# A nanobody on the helices and strand of a DUF2004 protein

The starting design is a nanobody (VHH) of 120 residues that lies across a helix and a neighboring strand of its target, a DUF2004 domain-containing protein from Janthinobacterium.

Target sequence: MEMAVTDSLRQQAYALAAAFVHTLDRRDPVALQRDWALSAAVAEEVIDMLDSYFAANQVLSLAPLAQAFVPGKGDRPAVDVYATDAGPLGLECLLLADGEPDEATLHLEMSGHDGALRLHYHYIGS

Starting nanobody: QLQLVESGGGLVQPGGSLRLSCEASGFTSSSPLSGWYRQAPGKQRELVAYILSDGITDYADSVKGRFTISRDNAKNTVYLQMNSLRPEDTAIYYCAKTTSLPYGGFLFYWGKGTPVTVSS

Predicted structure:
Amino acid sequence: MEMAVTDSLRQQAYALAAAFVHTLDRRDPVALQRDWALSAAVAEEVIDMLDSYFAANQVLSLAPLAQAFVPGKGDRPAVDVYATDAGPLGLECLLLADGEPDEATLHLEMSGHDGALRLHYHYIGS
Amino acid sequence: QLQLVESGGGLVQPGGSLRLSCEASGFTSSSPLSGWYRQAPGKQRELVAYILSDGITDYADSVKGRFTISRDNAKNTVYLQMNSLRPEDTAIYYCAKTTSLPYGGFLFYWGKGTPVTVSS
């Protein structure tokens, strides 16, 4: 059954995505594997990808909660949560460097239901 | 057995203050996120504030500057200090924490909620 994007689900997806990006900001491959179920190879790849976009001393974050869902340039929100045909939620999240938008976009999927979401890392790209 | 128990809600006049507590049991110290959500009558649950494992916090715009999330790791307790309360803050407030699943992913675990009514 396709998962409808409700405000409740959007808010839960945001919270998980914020926690995931915080782990990315730390460049912590052990936490990526332990907490987010990335394989060792994928954890290394995502850190390499982050280093290709960002300097080591830049602080990575999602858009603040107050602004995350407000349509921005091109009428797209900084944290875009959408339904997919396959059933999981899709997320496209702008990654901020020192609080400012950058070229990199984090692509995630989230499966499950209200109150029980599971984050699946897809890729980072521009 | 995972358990979240909220307390501290009640009836308060506009401009008043309340302090909510959420005592957790059975959760590991590595939970990446703790937070407060609220649900007003006829509305969906919305995120009010969260605190990450290293102490980073954020807030909904409607409560920023008035509400403060904090935690006491020794007591496994998360707090929400609510000042300058307004009638639109009336809602059931739910504590939430994430817990890791055995094969990856996270389950949002909710308390039963504590009602807050702000009315003159």

Numbering runs sequentially along each chain and follows no antibody scheme. The nanobody's CDR2 loop covers the target helix at Tyr14, Ala18, Ala19 and His22, with CDR1 beside it on Ala15 and Ala19. CDR3 reaches from that helix to the target's Asp35 and Trp36 and to the strand beginning at Ala116. Framework residues add contacts near the target's N terminus and at its Leu65 and Ala66.

All structures here are predicted, and every effect on binding is a computed judgment of the modelled interface, not a measurement. Each mutant carries one or two swaps and is compared with the template, the best design up to that point.

## CDR2 at the helix

The first mutant has tryptophan in place of Leu52, which rests on the target's Ala19 and His22, and isoleucine in place of CDR3's Thr98, which only grazes the target's Leu16. It is predicted to bind more weakly, and neither swap is kept. The tryptophan extends to target Ala18, the isoleucine meets Leu16, and the binder's Phe108 gains a backbone hydrogen bond with target Leu117. However, framework Gln44 loses contacts with the target's N-terminal segment. The added bulk may shift the whole nanobody, though neither swap can be blamed alone.

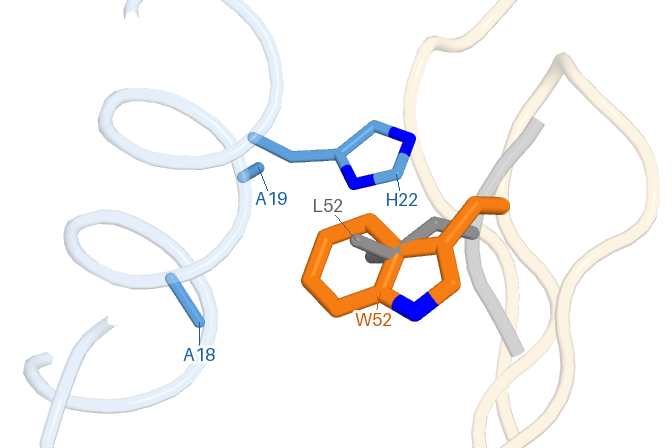
Tryptophan in place of Leu52 beside target Ala18, Ala19 and His22, with the old side chain gray, the new one orange and target residues blue. Throughout, dashed lines are the polar contacts of just the one model drawn; the discussion ignores those that don't recur across predictions.

The binder's Asp54 leans on the target's His22 and forms a hydrogen bond with it. With serine in place of Asp54, predicted affinity is about the same, so the template stands. Serine makes both interactions too, which suggests that a polar partner serves here without a negative charge.

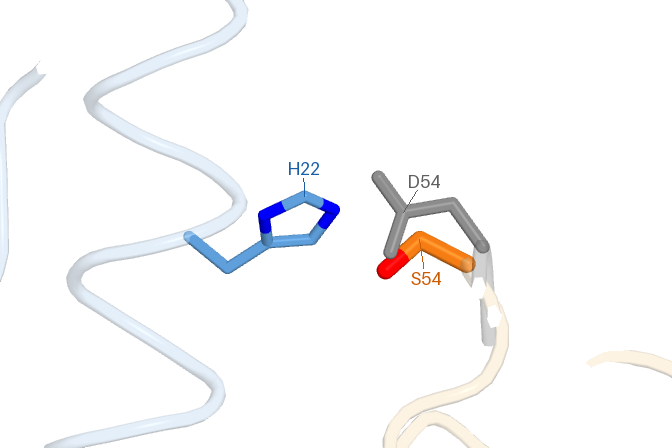
Serine in place of Asp54, next to target His22.

## The strand and the Trp36 patch

In CDR3, Gly105 lies at the fringe of the target's Asp35 and Ala37. Leucine in place of Gly105 is predicted to improve binding, and this mutant becomes the template. The leucine lies along target Ala116, Leu117 and Arg118, while the binder's Phe106 leaves target Asp35 and forms a backbone-to-backbone hydrogen bond with Leu117. Leucine supplies nonpolar surface and restricts a backbone that glycine leaves flexible, and either effect could help seat the loop on the strand.

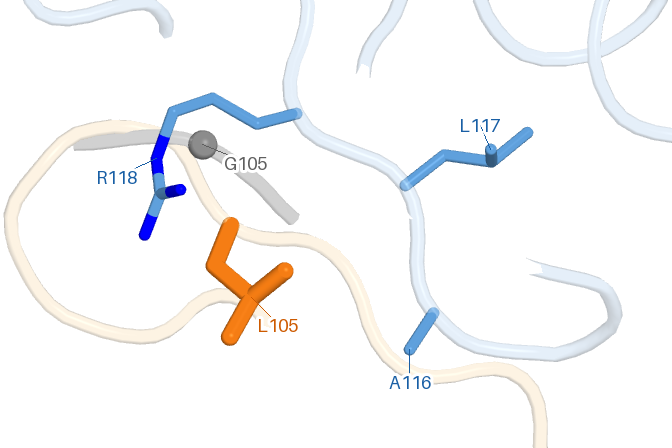
Leucine in place of Gly105, with target Ala116, Leu117 and Arg118.

The next mutant has isoleucine in place of Pro32, a CDR1 residue that just brushes the target's Ala19. Predicted affinity rises, and Ile32 joins Leu105 in the template. The new side chain reaches the target's Trp36. A branched hydrocarbon suits the broad indole ring, so nonpolar burial is a likely reason, although release from proline's backbone constraint may contribute.

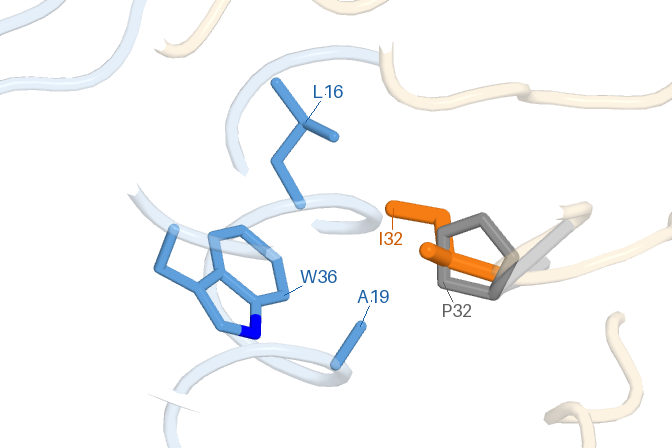
Isoleucine in place of Pro32, with target Leu16, Ala19 and Trp36.

## The helix face and its borders

A double mutant combines glycine in place of Ser30, which has no lasting contact with the target, and serine in place of Asp54, the partner of target His22. Predicted binding is essentially unchanged, and neither swap is carried forward. Gly30 makes no steady contact either, and Ser54 again preserves the hydrogen bond, in keeping with the single swap.

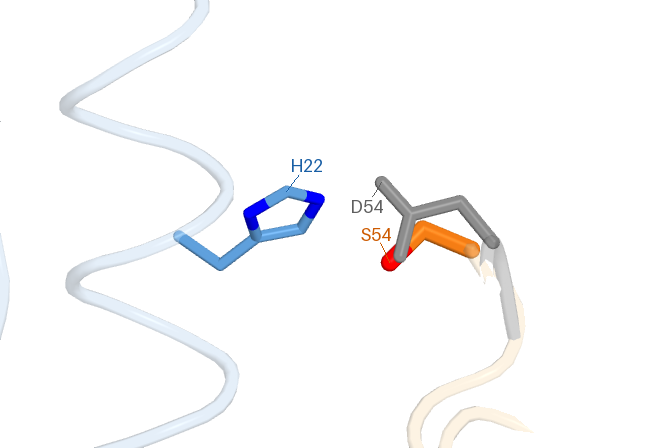
Serine in place of Asp54 in the double mutant, beside target His22.

The binder's Ile56 also sits against the target's His22. Histidine in place of Ile56 is computed to be neutral, leaving the template as it is. The new ring touches the same target residue, so this contact apparently does not require a purely hydrocarbon side chain.

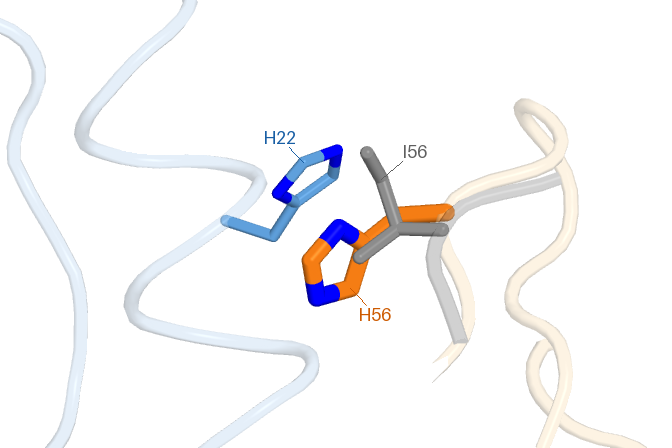
Histidine in place of Ile56, with target His22.

Along the helix, the binder's Tyr50 covers target Tyr14 and Ala18, and its Leu52 covers Ala19 and His22. The mutant with lysine in place of Tyr50 and phenylalanine in place of Leu52 is a poorer predicted binder and is set aside. Phe52 retains the leucine's partners, but Lys50 scarcely reaches those of the tyrosine. Elsewhere, the binder's Phe108 gains contact with target Leu117. Trading a broad ring for a flexible, charged chain over a largely nonpolar patch is the likelier cause, though the pair does not isolate it.

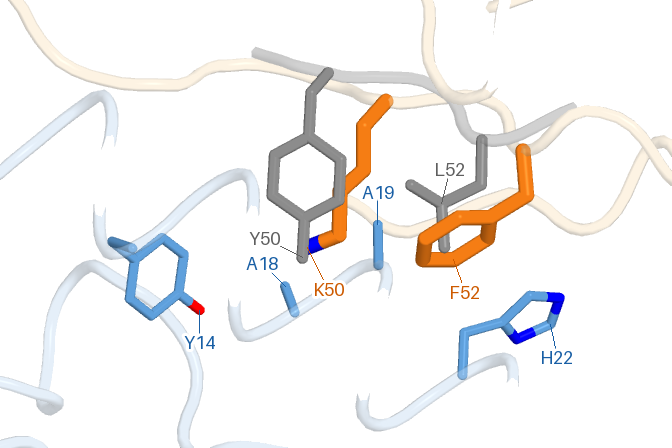
Lysine in place of Tyr50 and phenylalanine in place of Leu52, with target Tyr14, Ala18, Ala19 and His22.

Another mutant has tryptophan in place of both Tyr59 and Phe106. Tyr59 skims the target's Leu65 and Ala66, whereas Phe106 nestles among its Leu16, Trp36 and Leu119 and pairs with the backbone of its Leu117. Predicted affinity holds level, and the template stays. Trp59 remains peripheral. Trp106 keeps the backbone pairing but exchanges target Leu119 for Asp35, with a hydrogen bond to that residue's backbone. The binder's Ser100 also bonds to Asp35 and its Phe108 reaches target Ala15, while its Ile32 loses Trp36. These gains and losses may cancel.

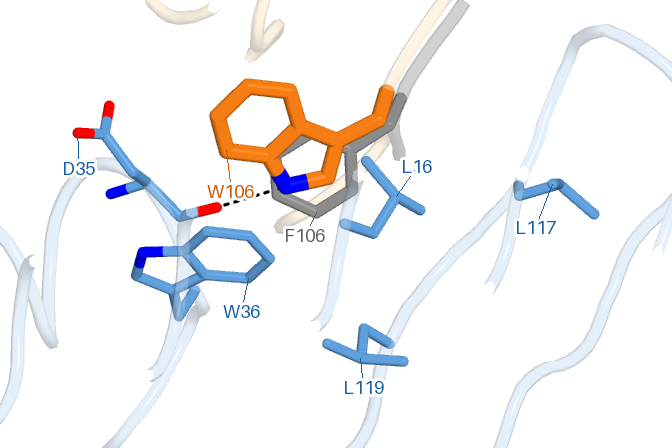
Tryptophan in place of Phe106, with target Leu16, Asp35, Trp36, Leu117 and Leu119.

Tryptophan in place of Tyr50 changes the side chain lying over the target's Tyr14 and Ala18. This mutant is predicted to bind about as tightly as the template and is not adopted. The indole covers the same residues, consistent with a patch that accepts either large aromatic ring.

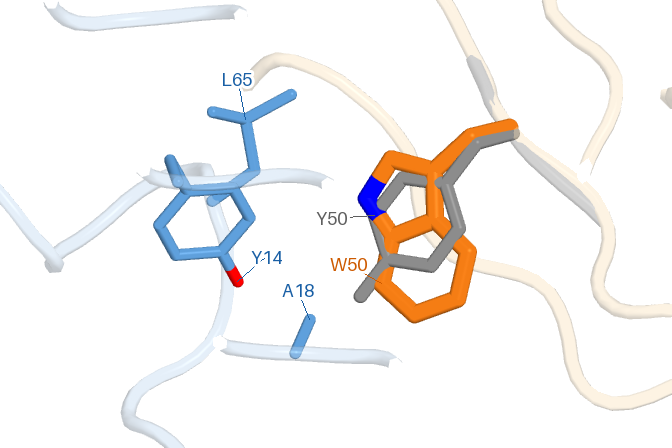
Tryptophan in place of Tyr50, with target Tyr14, Ala18 and Leu65.

Threonine in place of Ile56 alters a neighbor of the target's His22. Predicted binding hardly moves, and isoleucine stays. Threonine maintains the contact and adds a hydrogen bond to the histidine. Such a bond may bring little net gain, because both partners must give up bonds to water to form it.

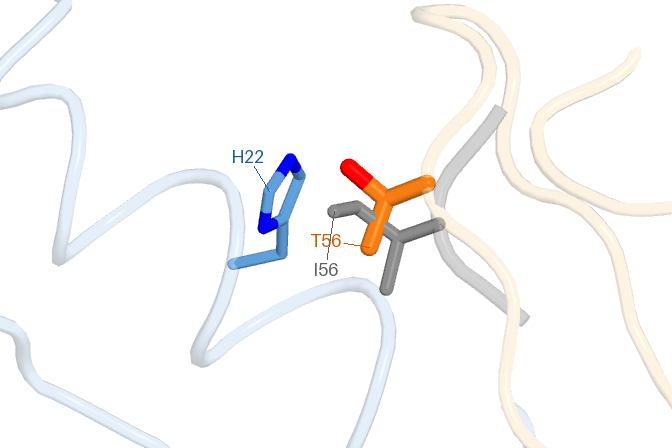
Threonine in place of Ile56, with target His22.

The binder's Phe108 touches target Gln12, Leu16 and Gly115, and its backbone bonds to that of Gly115. Glutamine in place of Phe108 is computed to be neither favorable nor unfavorable, and the template is retained. Glutamine loses Leu16 but hydrogen-bonds to Gln12, lies against Gly115 and Leu117, and preserves the backbone bond. The new contacts plausibly compensate for the missing ring.

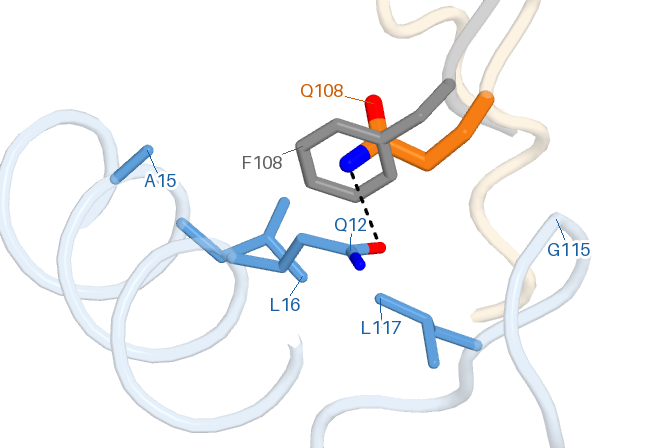
Glutamine in place of Phe108, with target Gln12, Ala15, Leu16, Gly115 and Leu117.

In this template, CDR1's Leu33 rests on the target's Ala15. Tyrosine in place of Leu33 gives a comparable predicted binder and is not kept. The ring still meets only Ala15, which the binder's Phe108 now also touches, and framework Leu47 loses a backbone hydrogen bond to target Gln11. The larger side chain seems to find nothing more to cover.

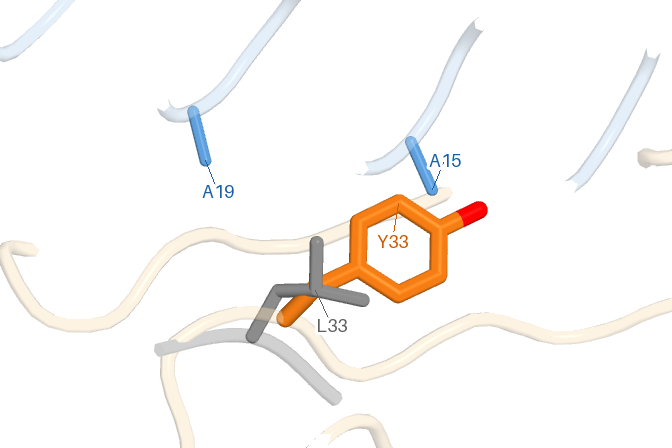
Tyrosine in place of Leu33, with target Ala15 and Ala19.

Isoleucine in place of Leu52 moves the branch point of the side chain that meets target Ala19 and His22. Predicted affinity is much the same, so leucine remains. Both contacts persist, suggesting that this surface accepts either isomer.

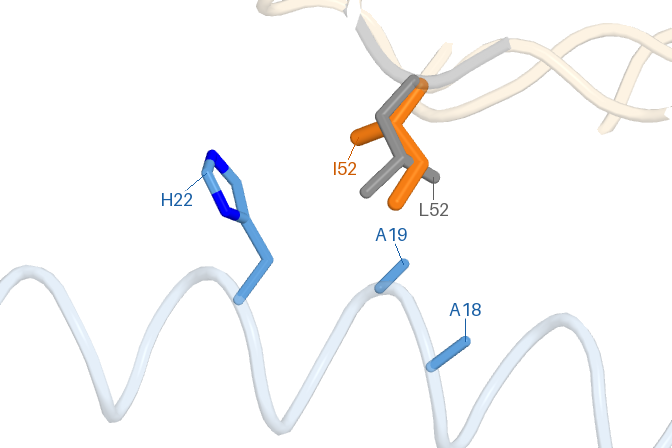
Isoleucine in place of Leu52, with target Ala18, Ala19 and His22.

## CDR3 and its surroundings

The binder's Leu105 makes only glancing contact with target Ala116, Leu117 and Arg118 in the model of the current template. Phenylalanine in place of Leu105 leaves predicted binding about where it is, and the template does not change. The ring settles against Arg118. Aromatic groups often pair well with arginine, but here that appears to offer no advantage over leucine.

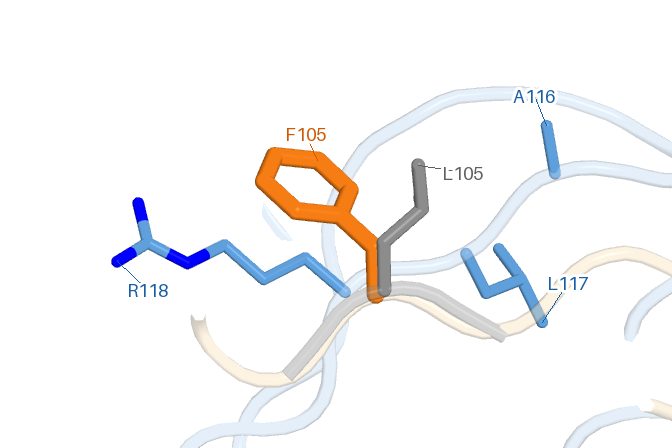
Phenylalanine in place of Leu105, with target Ala116, Leu117 and Arg118.

Neither Ser31 in CDR1 nor Thr99 in CDR3 touches the target consistently. The mutant with isoleucine in place of Ser31 and valine in place of Thr99 is predicted to bind more tightly and becomes the template. The new residues make no steady target contact either, and framework Leu47 loses its backbone hydrogen bond to target Gln11, so the contacts do not explain the gain. An effect on loop shape is possible, and it could come from either swap or both.

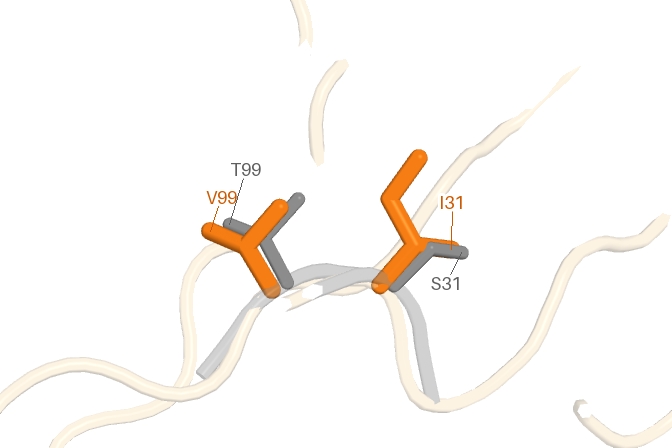
Isoleucine in place of Ser31 and valine in place of Thr99, with no target residue close enough to draw.

The binder's Leu107 lies against Ala116 on the target strand. With asparagine in place of Leu107, predicted affinity falls, and the template keeps leucine. Asparagine only grazes target Gly115 and Ala116. The binder's Ser30 gains a hydrogen bond to target Asp35 and its Phe108 reaches Ala15, while its Gln44 loses a bond to the backbone of target Asp7. Although close to leucine in size, the polar amide is probably a poor cover for alanine's methyl group.

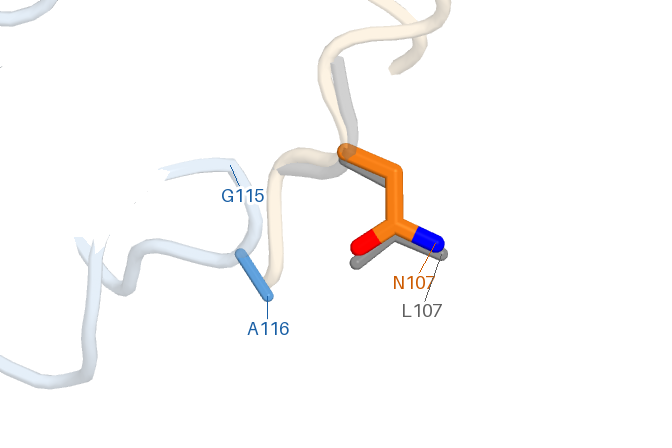
Asparagine in place of Leu107, with target Gly115 and Ala116.

Threonine in place of Leu107 changes the same contact with target Ala116. This swap is computed to be strongly unfavorable and is not kept. Threonine loses Ala116 and merely brushes Gly115. The binder's Leu105 gains target His113 and Arg118, and its Phe108 gains Ala15, but its Gln44, Leu47 and Ser100 lose interactions with target Asp7, Gln11 and Asp35, respectively. A short, polar side chain likely leaves the strand uncovered and disturbs the fit well beyond its own position.

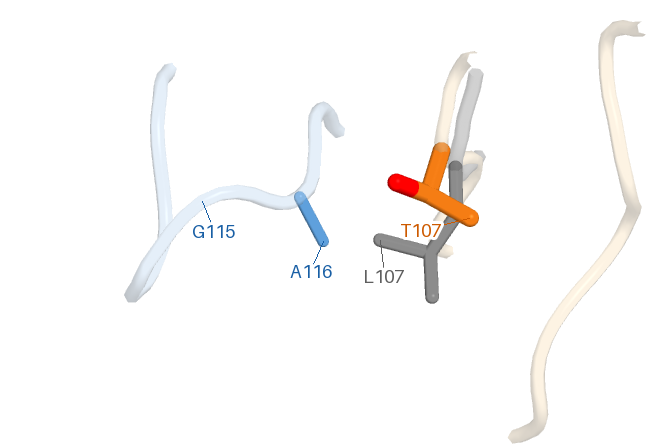
Threonine in place of Leu107, with target Gly115 and Ala116.

## The interface as a whole

The best design of the series carries Ile31, Ile32, Val99 and Leu105. It is predicted to bind far more tightly than the starting nanobody, and its interface is modelled with confidence.

Its sequence: QLQLVESGGGLVQPGGSLRLSCEASGFTSSIILSGWYRQAPGKQRELVAYILSDGITDYADSVKGRFTISRDNAKNTVYLQMNSLRPEDTAIYYCAKTVSLPYGLFLFYWGKGTPVTVSS

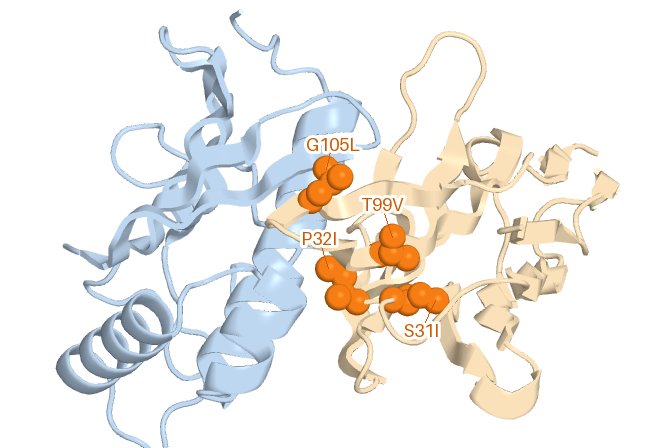
The whole final complex, with the target pale blue, the binder pale orange and the side chains that differ from the start as orange spheres.

The predictions favor a CDR3 whose backbone follows the target strand, with binder residues 103, 104, 106 and 108 hydrogen-bonded to target Arg118, Leu119, Leu117 and Gly115, respectively. On that backbone they favor leucine at 107 over target Ala116, leucine or phenylalanine rather than glycine at 105, and an aromatic ring at 106 against target Leu16 and Trp36. Position 108 accepts phenylalanine or glutamine. Isoleucine at binder position 32, beside target Trp36, is also favored, as is the pair Ile31 and Val99, which lacks steady target contact.

On the helix, the models support tyrosine or tryptophan at binder position 50, leucine or isoleucine at 52, and leucine or tyrosine at 33. Around target His22 they allow aspartate or serine at binder position 54, and isoleucine, histidine or threonine at 56. They argue against lysine at 50 combined with phenylalanine at 52, against tryptophan at 52 combined with isoleucine at 98, and most clearly against a small polar residue at 107.